Biochemist: The target is acyl-coenzyme A thioesterase THEM4 from Actinomycetota, possibly one domain of it: MPTLSDVTTSPPDYYRQTTPSPYPLERSGVDQCFGCSTSNDKGLGLVFSRYDDGTVETTHLTQQHHCGFDTVIHGGIQAAILDEVMGVAAQSTLTKEASDLACATAEMKLSYLRPAFLSEEVTARAWVVKIDGRDIYVDGVLLSSEMVEVTTATSRWRQMRYQPT

The starting minibinder is: SVDAEIARLGQQDPRKARHLQQVLAVLRRASGDSESDRRSRRRLLRMIEDVLDIVPEERREHAVRIRAALAREQARQ

Folding the sequences together gives this model.
């Protein structure tokens, strides 16, 4: 079974010419979170694609009715999008034989560079930079519909045993 | 097919095609009968519709064809 454990990938610009494949999540019960659960009416409902080098991507159409009259998407929403895409990238390094392991956010740092606007398709990308024992380091970027960097992120994810009740 | 119509849009708008492909792949996997599964399918269909609603005017015919193909696929379930 192919895995991407221990893979270090380049930033998204390296792979702009390649087309990613849709990446439906496996075992969604472990990821019953705000960001990616499509059965959670209050959540973002993110869906993902993955490049051959392991970079994970999601495109999200920002919702106008959730933000009232503000034309700029809240920084917390941007953080949630980035947290989810980076978490999917981290989780993708785990082997299928480790079905009770999950990655949890240990640290995330964001730099907000430009506003992201409502009713616009934004694209988030995440890639694994390093794996060090149980820690998985993942970088991410949120891009505007014009593919300009809106927010950048670094993160550290900890592999943990998950046991649903 | 829905895939063929999305691919035709993708010749002029690869980002929207990629977005639609992402959502469609998840929609096709949402086949259960639970209330949660039904809610998920409704949301995924809404997400596709929202993306189609912002297709630029000059590419509107692609959105029409994608809607029609999707409706046919959904009816076969």
């Amino acid at each position: 079974m192919p895995t991407l454990s221990d893979v270090t990938t380049s930033p998204p610009d390296y792979y702009r010419q390649t087309t990613p494949s849709p990446y439906p999540l496996e075992r969604s019960g472990v990821d019953q979170c705000f960001g990616c659960s499509t059965s959670n009416d209050k959540g973002l409902g993110l869906v993902f694609s993955r490049y051959d080098d392991g970079t994970v991507e999601t495109t999200h159409l920002t919702q106008q009715h959730h933000c009232g009259f503000d034309t700029v998407i809240h920084g917390g929403i941007q953080a949630a999008i980035l947290d989810e895409v980076m978490g999917v990238a981290a989780q993708s390094t785990l082997t299928k034989e480790a079905s009770d392991l999950a990655c949890a956010t240990a640290e995330m740092k964001l730099s907000y560079l430009r506003p992201a606007f409502l009713s616009e398709e934004v694209t988030a990308r995440a890639w694994v930079v390093k794996i060090d024992g149980r820690d998985i380091y993942v970088d991410g970027v949120l891009l505007s519909s014009e593919m300009v960097e809106v927010t950048t992120a670094t993160s550290r994810w900890r592999q943990m045993r998950y046991q649903p009740t | 097919s829905v895939d063929a119509e999305i691919a035709r849009l993708g010749q002029q708008d690869p980002r929207k095609a990629r977005h639609l492909q992402q959502v469609l792949a998840v929609l096709r996997r949402a086949s259960g009968d639970s209330e949660s599964d039904r809610r998920s399918r409704r949301r995924l269909l809404r997400m596709i519709e929202d993306v189609l609603d912002i297709v630029p005017e000059e590419r509107r015919e692609h959105a029409v064809r994608i809607r029609a193909a999707l409706a046919r696929e959904q009816a076969r379930q």

Structural biologist: Every structure and effect we discuss comes from a computed prediction of the interface, not from measurement.

Biochemist: The first round changes binder glutamine 22 to leucine and methionine 47 to glutamine. Does this variant bind less or more avidly than the start?

Structural biologist: Far more avidly, by prediction, so it becomes the incumbent, the design we build on. In the binder's second helix, Gln22 hydrogen-bonds to target Ser49; leucine trades that bond for wider packing against target Pro22, Val47, Phe48 and Ser49. In the third helix, Met47 only grazes target Gly45, whereas the amide of Gln47 hydrogen-bonds to its backbone. Either substitution could supply the gain.

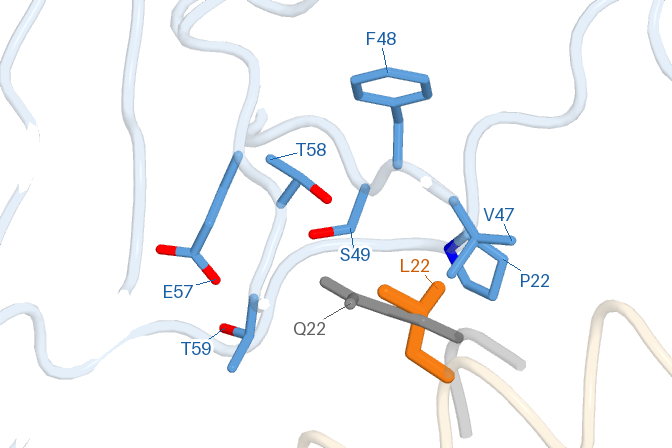
Binder glutamine 22 (gray) to leucine (orange), with target residues in blue, including Pro22, Val47, Phe48 and Ser49. Each close-up shows one of several predicted models, with close polar atoms joined by dashes; the description keeps to bonds found in a majority of the models.

Biochemist: Does the binder lose affinity with serine 36 to alanine and leucine 44 to phenylalanine?

Structural biologist: Yes, predicted affinity falls sharply. Alanine lacks the hydroxyl that bonds to the backbone of target Gly29. Phenylalanine keeps contact with target Thr38 and adds Gly45 and Val47, but binder Arg15 loses contacts with target Thr123 and Ser145, and binder Lys16 stops packing against target Glu121. The larger ring may shift how the binder sits.

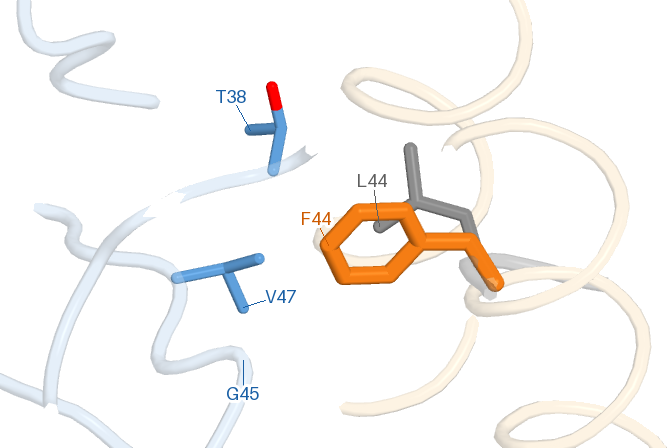
Binder leucine 44 to phenylalanine, beside target Thr38, Gly45 and Val47.

Biochemist: Is changing binder histidine 19 to arginine and glutamine 47 to isoleucine likely to harm binding?

Structural biologist: Yes, it is predicted to be very harmful. In the incumbent, His19 lies against target Thr59, His60 and Glu121, hydrogen-bonding to Glu121 and the Thr59 backbone. The variant has no reliable placement, so its contacts are unknown, though an isoleucine side chain cannot keep the bond to target Gly45.

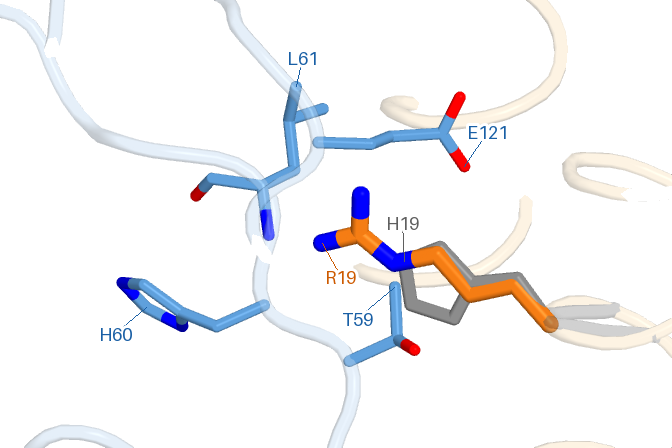
Binder histidine 19 to arginine, laid onto the earlier design's pose, near target Thr59, His60, Leu61 and Glu121.

Biochemist: What happens when the binder carries lysine 16 to arginine with histidine 19 to arginine?

Structural biologist: Modelled binding deteriorates greatly. Both arginines form salt bridges with target Glu121, but position 16 loses its packing there, and position 19 loses target His60 and the bond to the Thr59 backbone. Binder Arg15 also stops packing against target Ser145. Charge pairing seems a poor replacement for close fit.

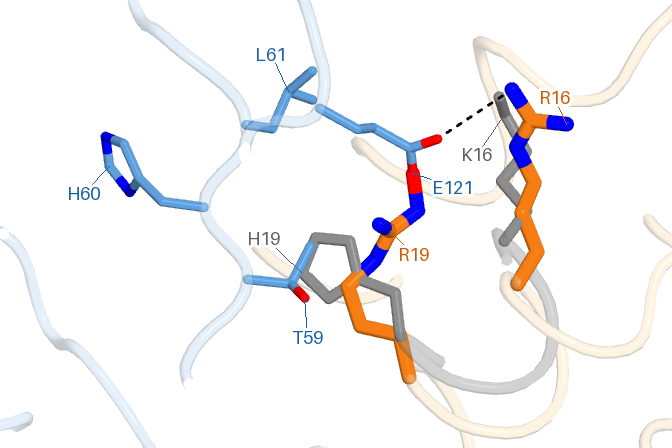
Binder lysine 16 to arginine and histidine 19 to arginine, with target Thr59, His60, Leu61 and Glu121.

Biochemist: Would binder histidine 19 to arginine with aspartate 50 to alanine be a gain or a loss?

Structural biologist: A large predicted loss, with no dependable structure to examine. Binder Asp50 only brushes target Leu61 and Gln63, so I suspect the replacement of the well-connected histidine, although this pair cannot separate the two.

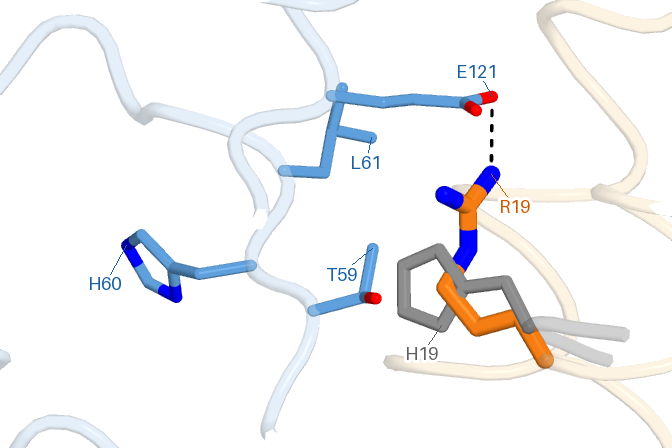
Binder histidine 19 to arginine, alongside target Thr59, His60, Leu61 and Glu121.

Biochemist: Could you estimate whether changing binder serine 36 to leucine and valine 51 to serine strengthens, weakens or preserves binding?

Structural biologist: It weakens it greatly, by the computed estimate. Leucine cannot make serine's hydrogen bond to target Gly29, while binder Val51 has only glancing contact with target Leu61 and Glu121 to lose. The variant's position is uncertain, and so is the cause.

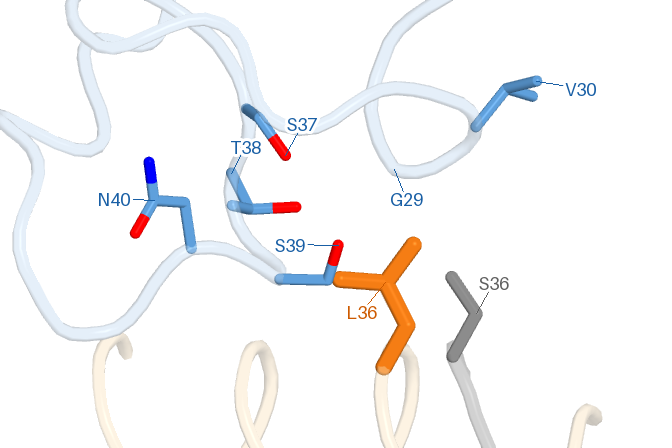
Binder serine 36 to leucine, overlaid on the earlier design's pose, near target Gly29, Thr38 and Ser39.

Biochemist: With leucine 22 to glutamine and aspartate 50 to arginine, does the binder hold on less or more avidly than the incumbent?

Structural biologist: Far less avidly, the prediction says. This removes the leucine lying against target Pro22, Val47, Phe48 and Ser49, and reverses a charge near target Leu61 and Gln63. No trustworthy arrangement emerges to show which matters.

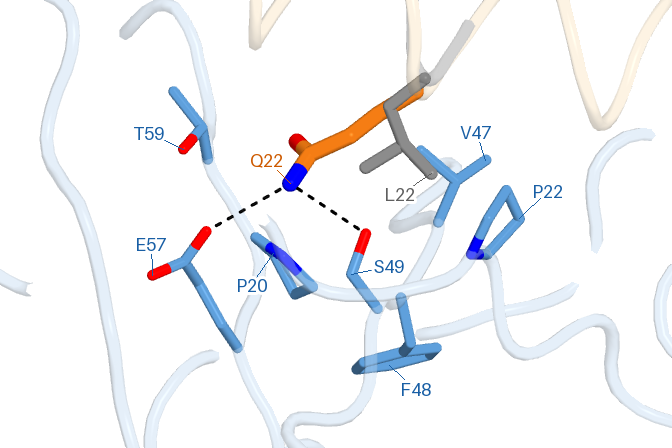
Binder leucine 22 to glutamine, among target Pro22, Val47, Phe48 and Ser49.

Biochemist: Does changing binder histidine 19 to arginine and arginine 43 to lysine cost affinity?

Structural biologist: Yes, much of the predicted affinity is lost. Binder Arg43 rests on target Thr38 and hydrogen-bonds to the loop backbone at Asn40, Gly43 and Leu44. Lysine keeps the charge but has fewer donor groups. Still, the new contacts are unresolved, and every variant with binder Arg19 has fared badly, so lysine may be blameless.

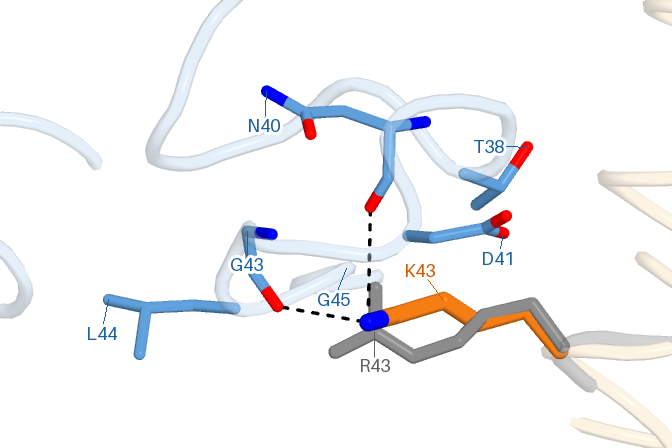
Binder arginine 43 to lysine, by target Thr38, Asn40, Gly43 and Leu44.

Biochemist: Are binder lysine 16 to leucine and arginine 39 to valine likely to be harmful?

Structural biologist: Yes, severe harm is expected. Leucine gives up the salt bridge with target Glu121 and hardly reaches that residue. Valine still meets target Ser39 but loses the hydrogen bond to its backbone, and binder Arg43 no longer rests on target Thr38. Losing polar links on both helices plausibly explains it.

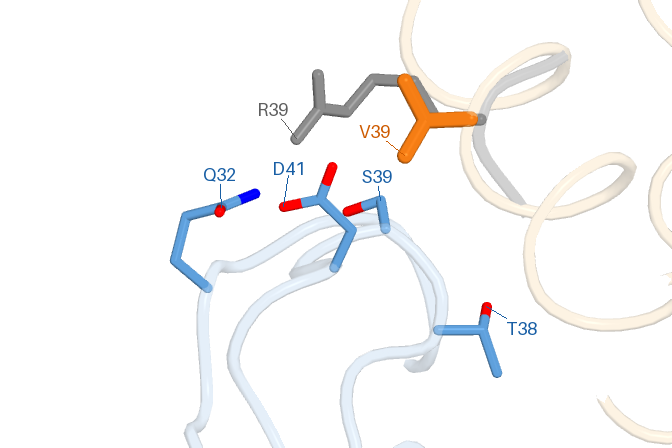
Binder arginine 39 to valine, near target Gln32, Thr38, Ser39 and Asp41.

Biochemist: How does binding respond when the binder carries arginine 39 to threonine and valine 51 to tyrosine?

Structural biologist: It is predicted to deteriorate badly. Tyrosine turns valine's faint contact with target Leu61 and Glu121 into packing and bonds to the Leu61 backbone. Threonine, however, touches target Ser39 without arginine's hydrogen bond. Binder Arg15 also loses target Thr123 and its packing against Ser145, and binder Lys16 its packing against target Glu121. Added bulk may again be unsettling other contacts.

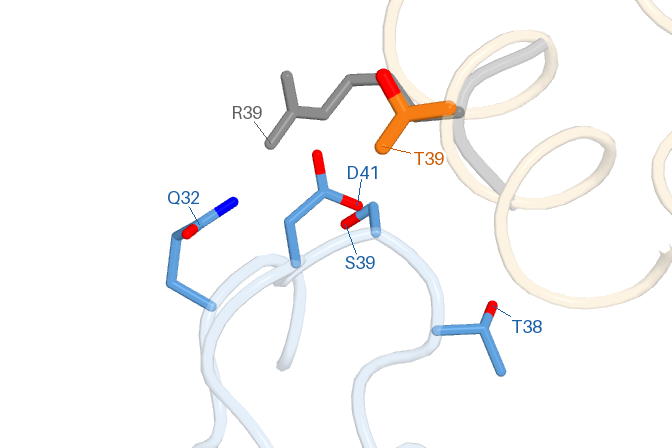
Binder arginine 39 to threonine, with target Gln32, Thr38, Ser39 and Asp41.

Biochemist: Would binder arginine 15 to glutamine with arginine 18 to methionine be a gain or a loss?

Structural biologist: A predicted loss, though milder than the previous ones. Binder Arg15 hydrogen-bonds to target Thr123 and the Ser145 backbone and lies against Ser145 and Met147; glutamine merely skims Met147. Methionine keeps contact with target Pro20 and removes a like charge near Arg125, but forfeits the bond to Tyr51. Binder Lys16 and Ala25 also lose packing, so any electrostatic relief appears outweighed.

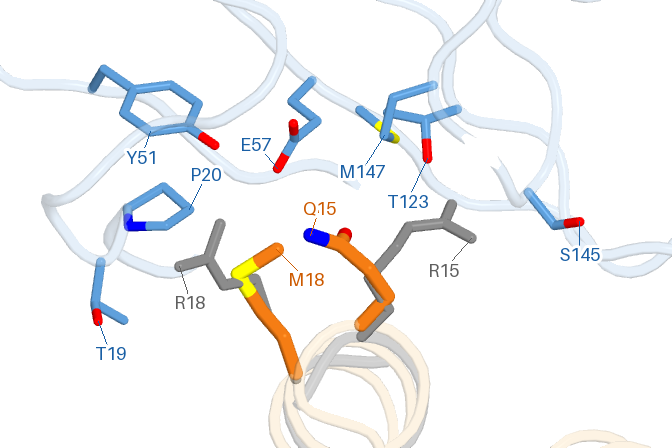
Binder arginine 15 to glutamine and arginine 18 to methionine, with target Pro20, Tyr51, Thr123, Ser145 and Met147.

Biochemist: What is your estimate for binder valine 26 to phenylalanine with isoleucine 54 to asparagine: stronger, weaker or unchanged binding?

Structural biologist: Much weaker, as computed. Binder Val26 sits against target Val47, and binder Ile54 against target Leu61 and Glu121. A ring might crowd the first site and a polar amide might suit the second poorly, but the modelled complex is too uncertain to confirm either.

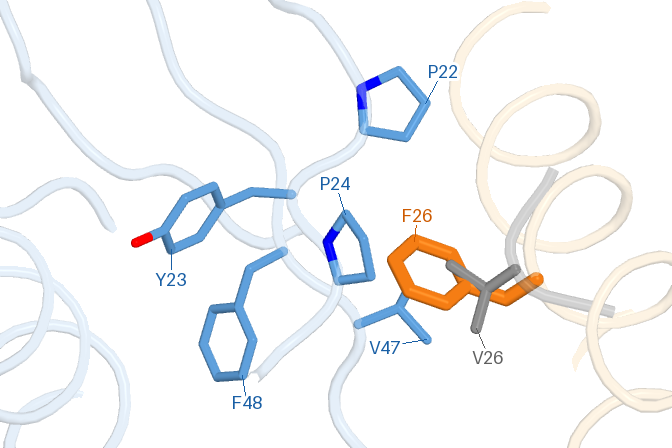
Binder valine 26 to phenylalanine, near target Pro22, Pro24 and Val47.

Biochemist: Does the binder engage less or more avidly with serine 36 to aspartate and aspartate 50 to isoleucine?

Structural biologist: Far less avidly, by prediction. A charge replaces the hydroxyl bonded to target Gly29, and a hydrophobic group replaces the acid near target Leu61 and Gln63. Without a credible placement, contacts cannot explain the drop.

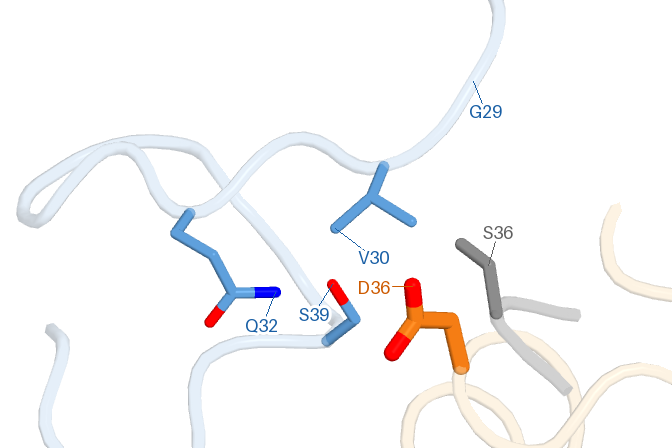
Binder serine 36 to aspartate, beside target Gly29, Val30, Gln32 and Ser39.

Biochemist: Is affinity lost with binder alanine 25 to aspartate and leucine 44 to proline?

Structural biologist: Yes, the expected loss is large. The incumbent's Ala25 touches target Pro22, and its Leu44 touches target Thr38. Aspartate would bring charge to a nonpolar contact, and proline could disrupt the third helix. Both are inferences, since the variant finds no clear binding position.

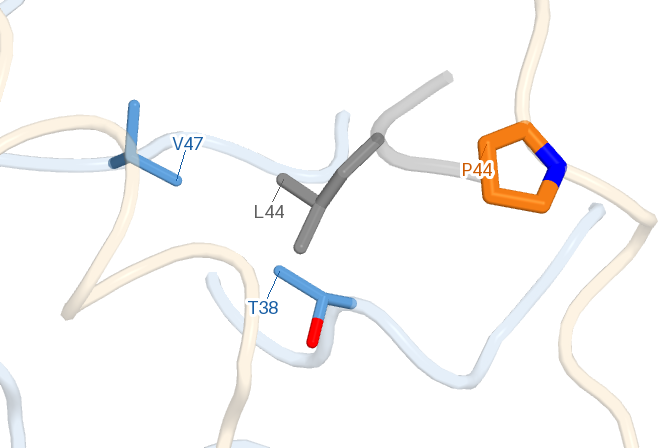
Binder leucine 44 to proline, superimposed on the earlier design's pose, with target Thr38 and Val47.

Biochemist: Is changing binder lysine 16 to asparagine and serine 36 to threonine likely to hurt?

Structural biologist: Yes, it is predicted to hurt a great deal. Neutral asparagine cannot form the salt bridge with target Glu121. Threonine retains a hydroxyl, but the geometry is too doubtful to say whether it still reaches target Gly29.

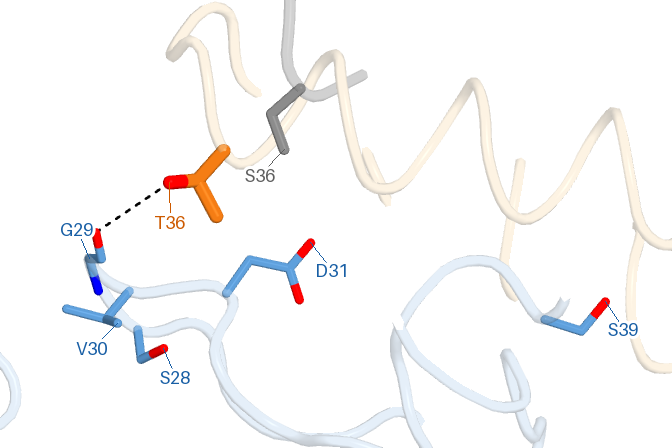
Binder serine 36 to threonine, near target Gly29, Val30 and Ser39.

Biochemist: What happens with binder arginine 18 to threonine and serine 40 to asparagine?

Structural biologist: Computed binding deteriorates steeply, and the new contacts cannot be assigned. Threonine is probably too short to reproduce arginine's contacts with target Pro20 and Tyr51, while asparagine may fit poorly where the small serine hydrogen-bonds to target Thr38.

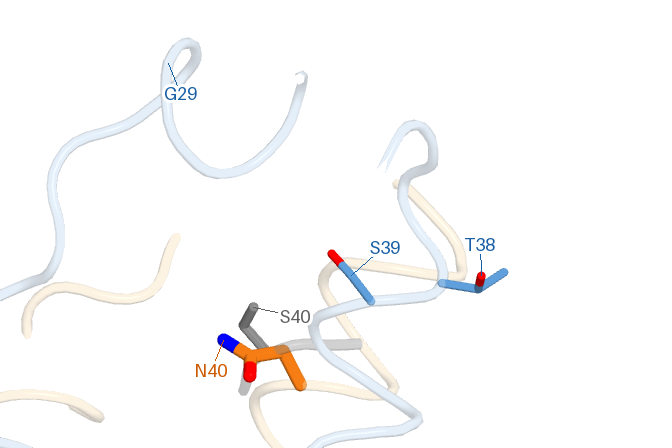
Binder serine 40 to asparagine, next to target Gly29, Thr38 and Ser39.

Biochemist: Would binder leucine 22 to glutamine with arginine 43 to asparagine be a gain or a loss?

Structural biologist: A predicted gain, and both substitutions join Gln47 in the incumbent. Binder Gln22 packs less widely than leucine, keeping target Phe48, but hydrogen-bonds to target Ser49 and the strand backbone at Glu57 and Thr59. Binder Asn43 swaps arginine's loop contacts for bonds to target Asp41 and the Thr38 backbone, and binder Arg42 gains a salt bridge with that aspartate. The same glutamine fares badly alongside binder Arg50, so the accompanying substitution seems to matter.

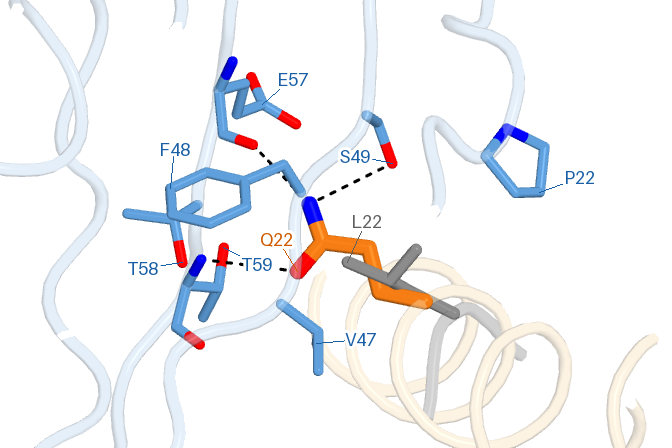
Binder leucine 22 to glutamine, with target Phe48, Ser49, Glu57 and Thr59.

Biochemist: Would you estimate that a round changing binder arginine 15 to leucine and valine 23 to isoleucine strengthens, weakens or preserves binding?

Structural biologist: It strengthens it, by this prediction, and both are kept. Leucine gives up arginine's bond to the backbone of target Ser145 but nestles against Glu121 and Ser145 as well as Met147. Binder Ile23, like valine, scarcely meets target Val47. That points to leucine's packing, which glutamine does not provide there, although neither substitution is tested alone.

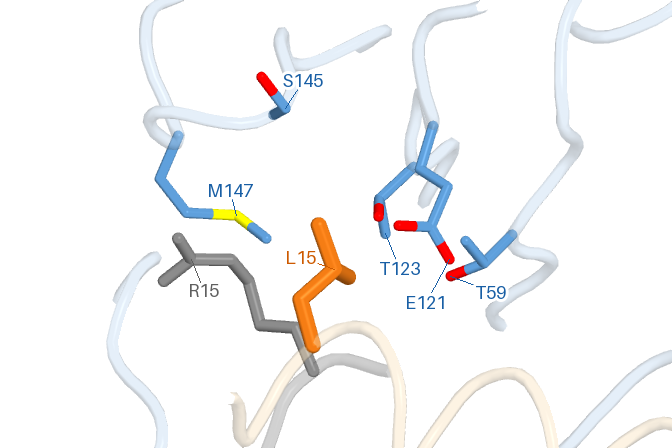
Binder arginine 15 to leucine, beside target Glu121, Ser145 and Met147.

Biochemist: Which design ranks best overall?

Structural biologist: That one, predicted to bind far better than the start, with a confidently modelled interface. It carries arginine 15 to leucine, valine 23 to isoleucine, arginine 43 to asparagine and methionine 47 to glutamine, while position 22 is back to glutamine.

Its sequence is: SVDAEIARLGQQDPLKARHLQQILAVLRRASGDSESDRRSRRNLLRQIEDVLDIVPEERREHAVRIRAALAREQARQ

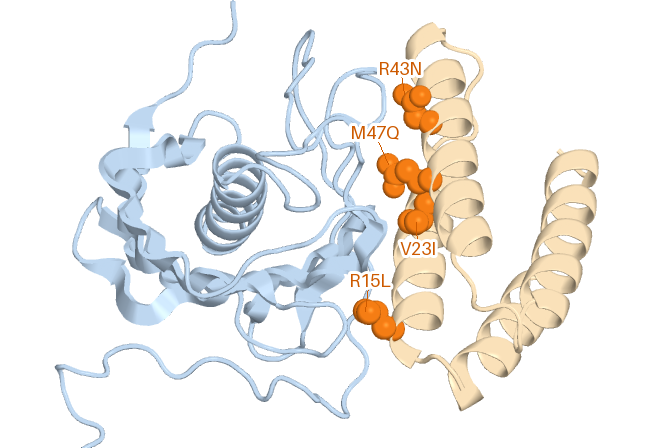
The whole final complex, with the target pale blue, the binder pale orange and side chains that differ from the start as orange spheres.

Biochemist: What does this target want from a binder?

Structural biologist: The predictions favor side chains that hydrogen-bond to its backbone, surrounded by compact packing, though paired substitutions leave individual credit uncertain. On the binder's second helix, that means His19 and Gln22 facing the target's strands, Lys16 pairing with target Glu121, and Arg18 reaching target Tyr51. Nonpolar binder Leu15, Ala25 and Val26 meet target Met147, Pro22 and Val47, respectively.

On the third helix, they favor polar Arg39, Ser40, Arg42, Asn43 and Gln47 along the target loop from Thr38 to Gly45, with binder Leu44 and Ile54 supplying aliphatic packing.

The disfavored binder variants put arginine at 19, aromatic bulk at 26, 44 or 51, or proline within a helix, or replace Lys16, Arg18, Ser36, Arg39 or Asp50. A substitution that adds local contacts appears worthwhile only when the rest of the interface stays seated.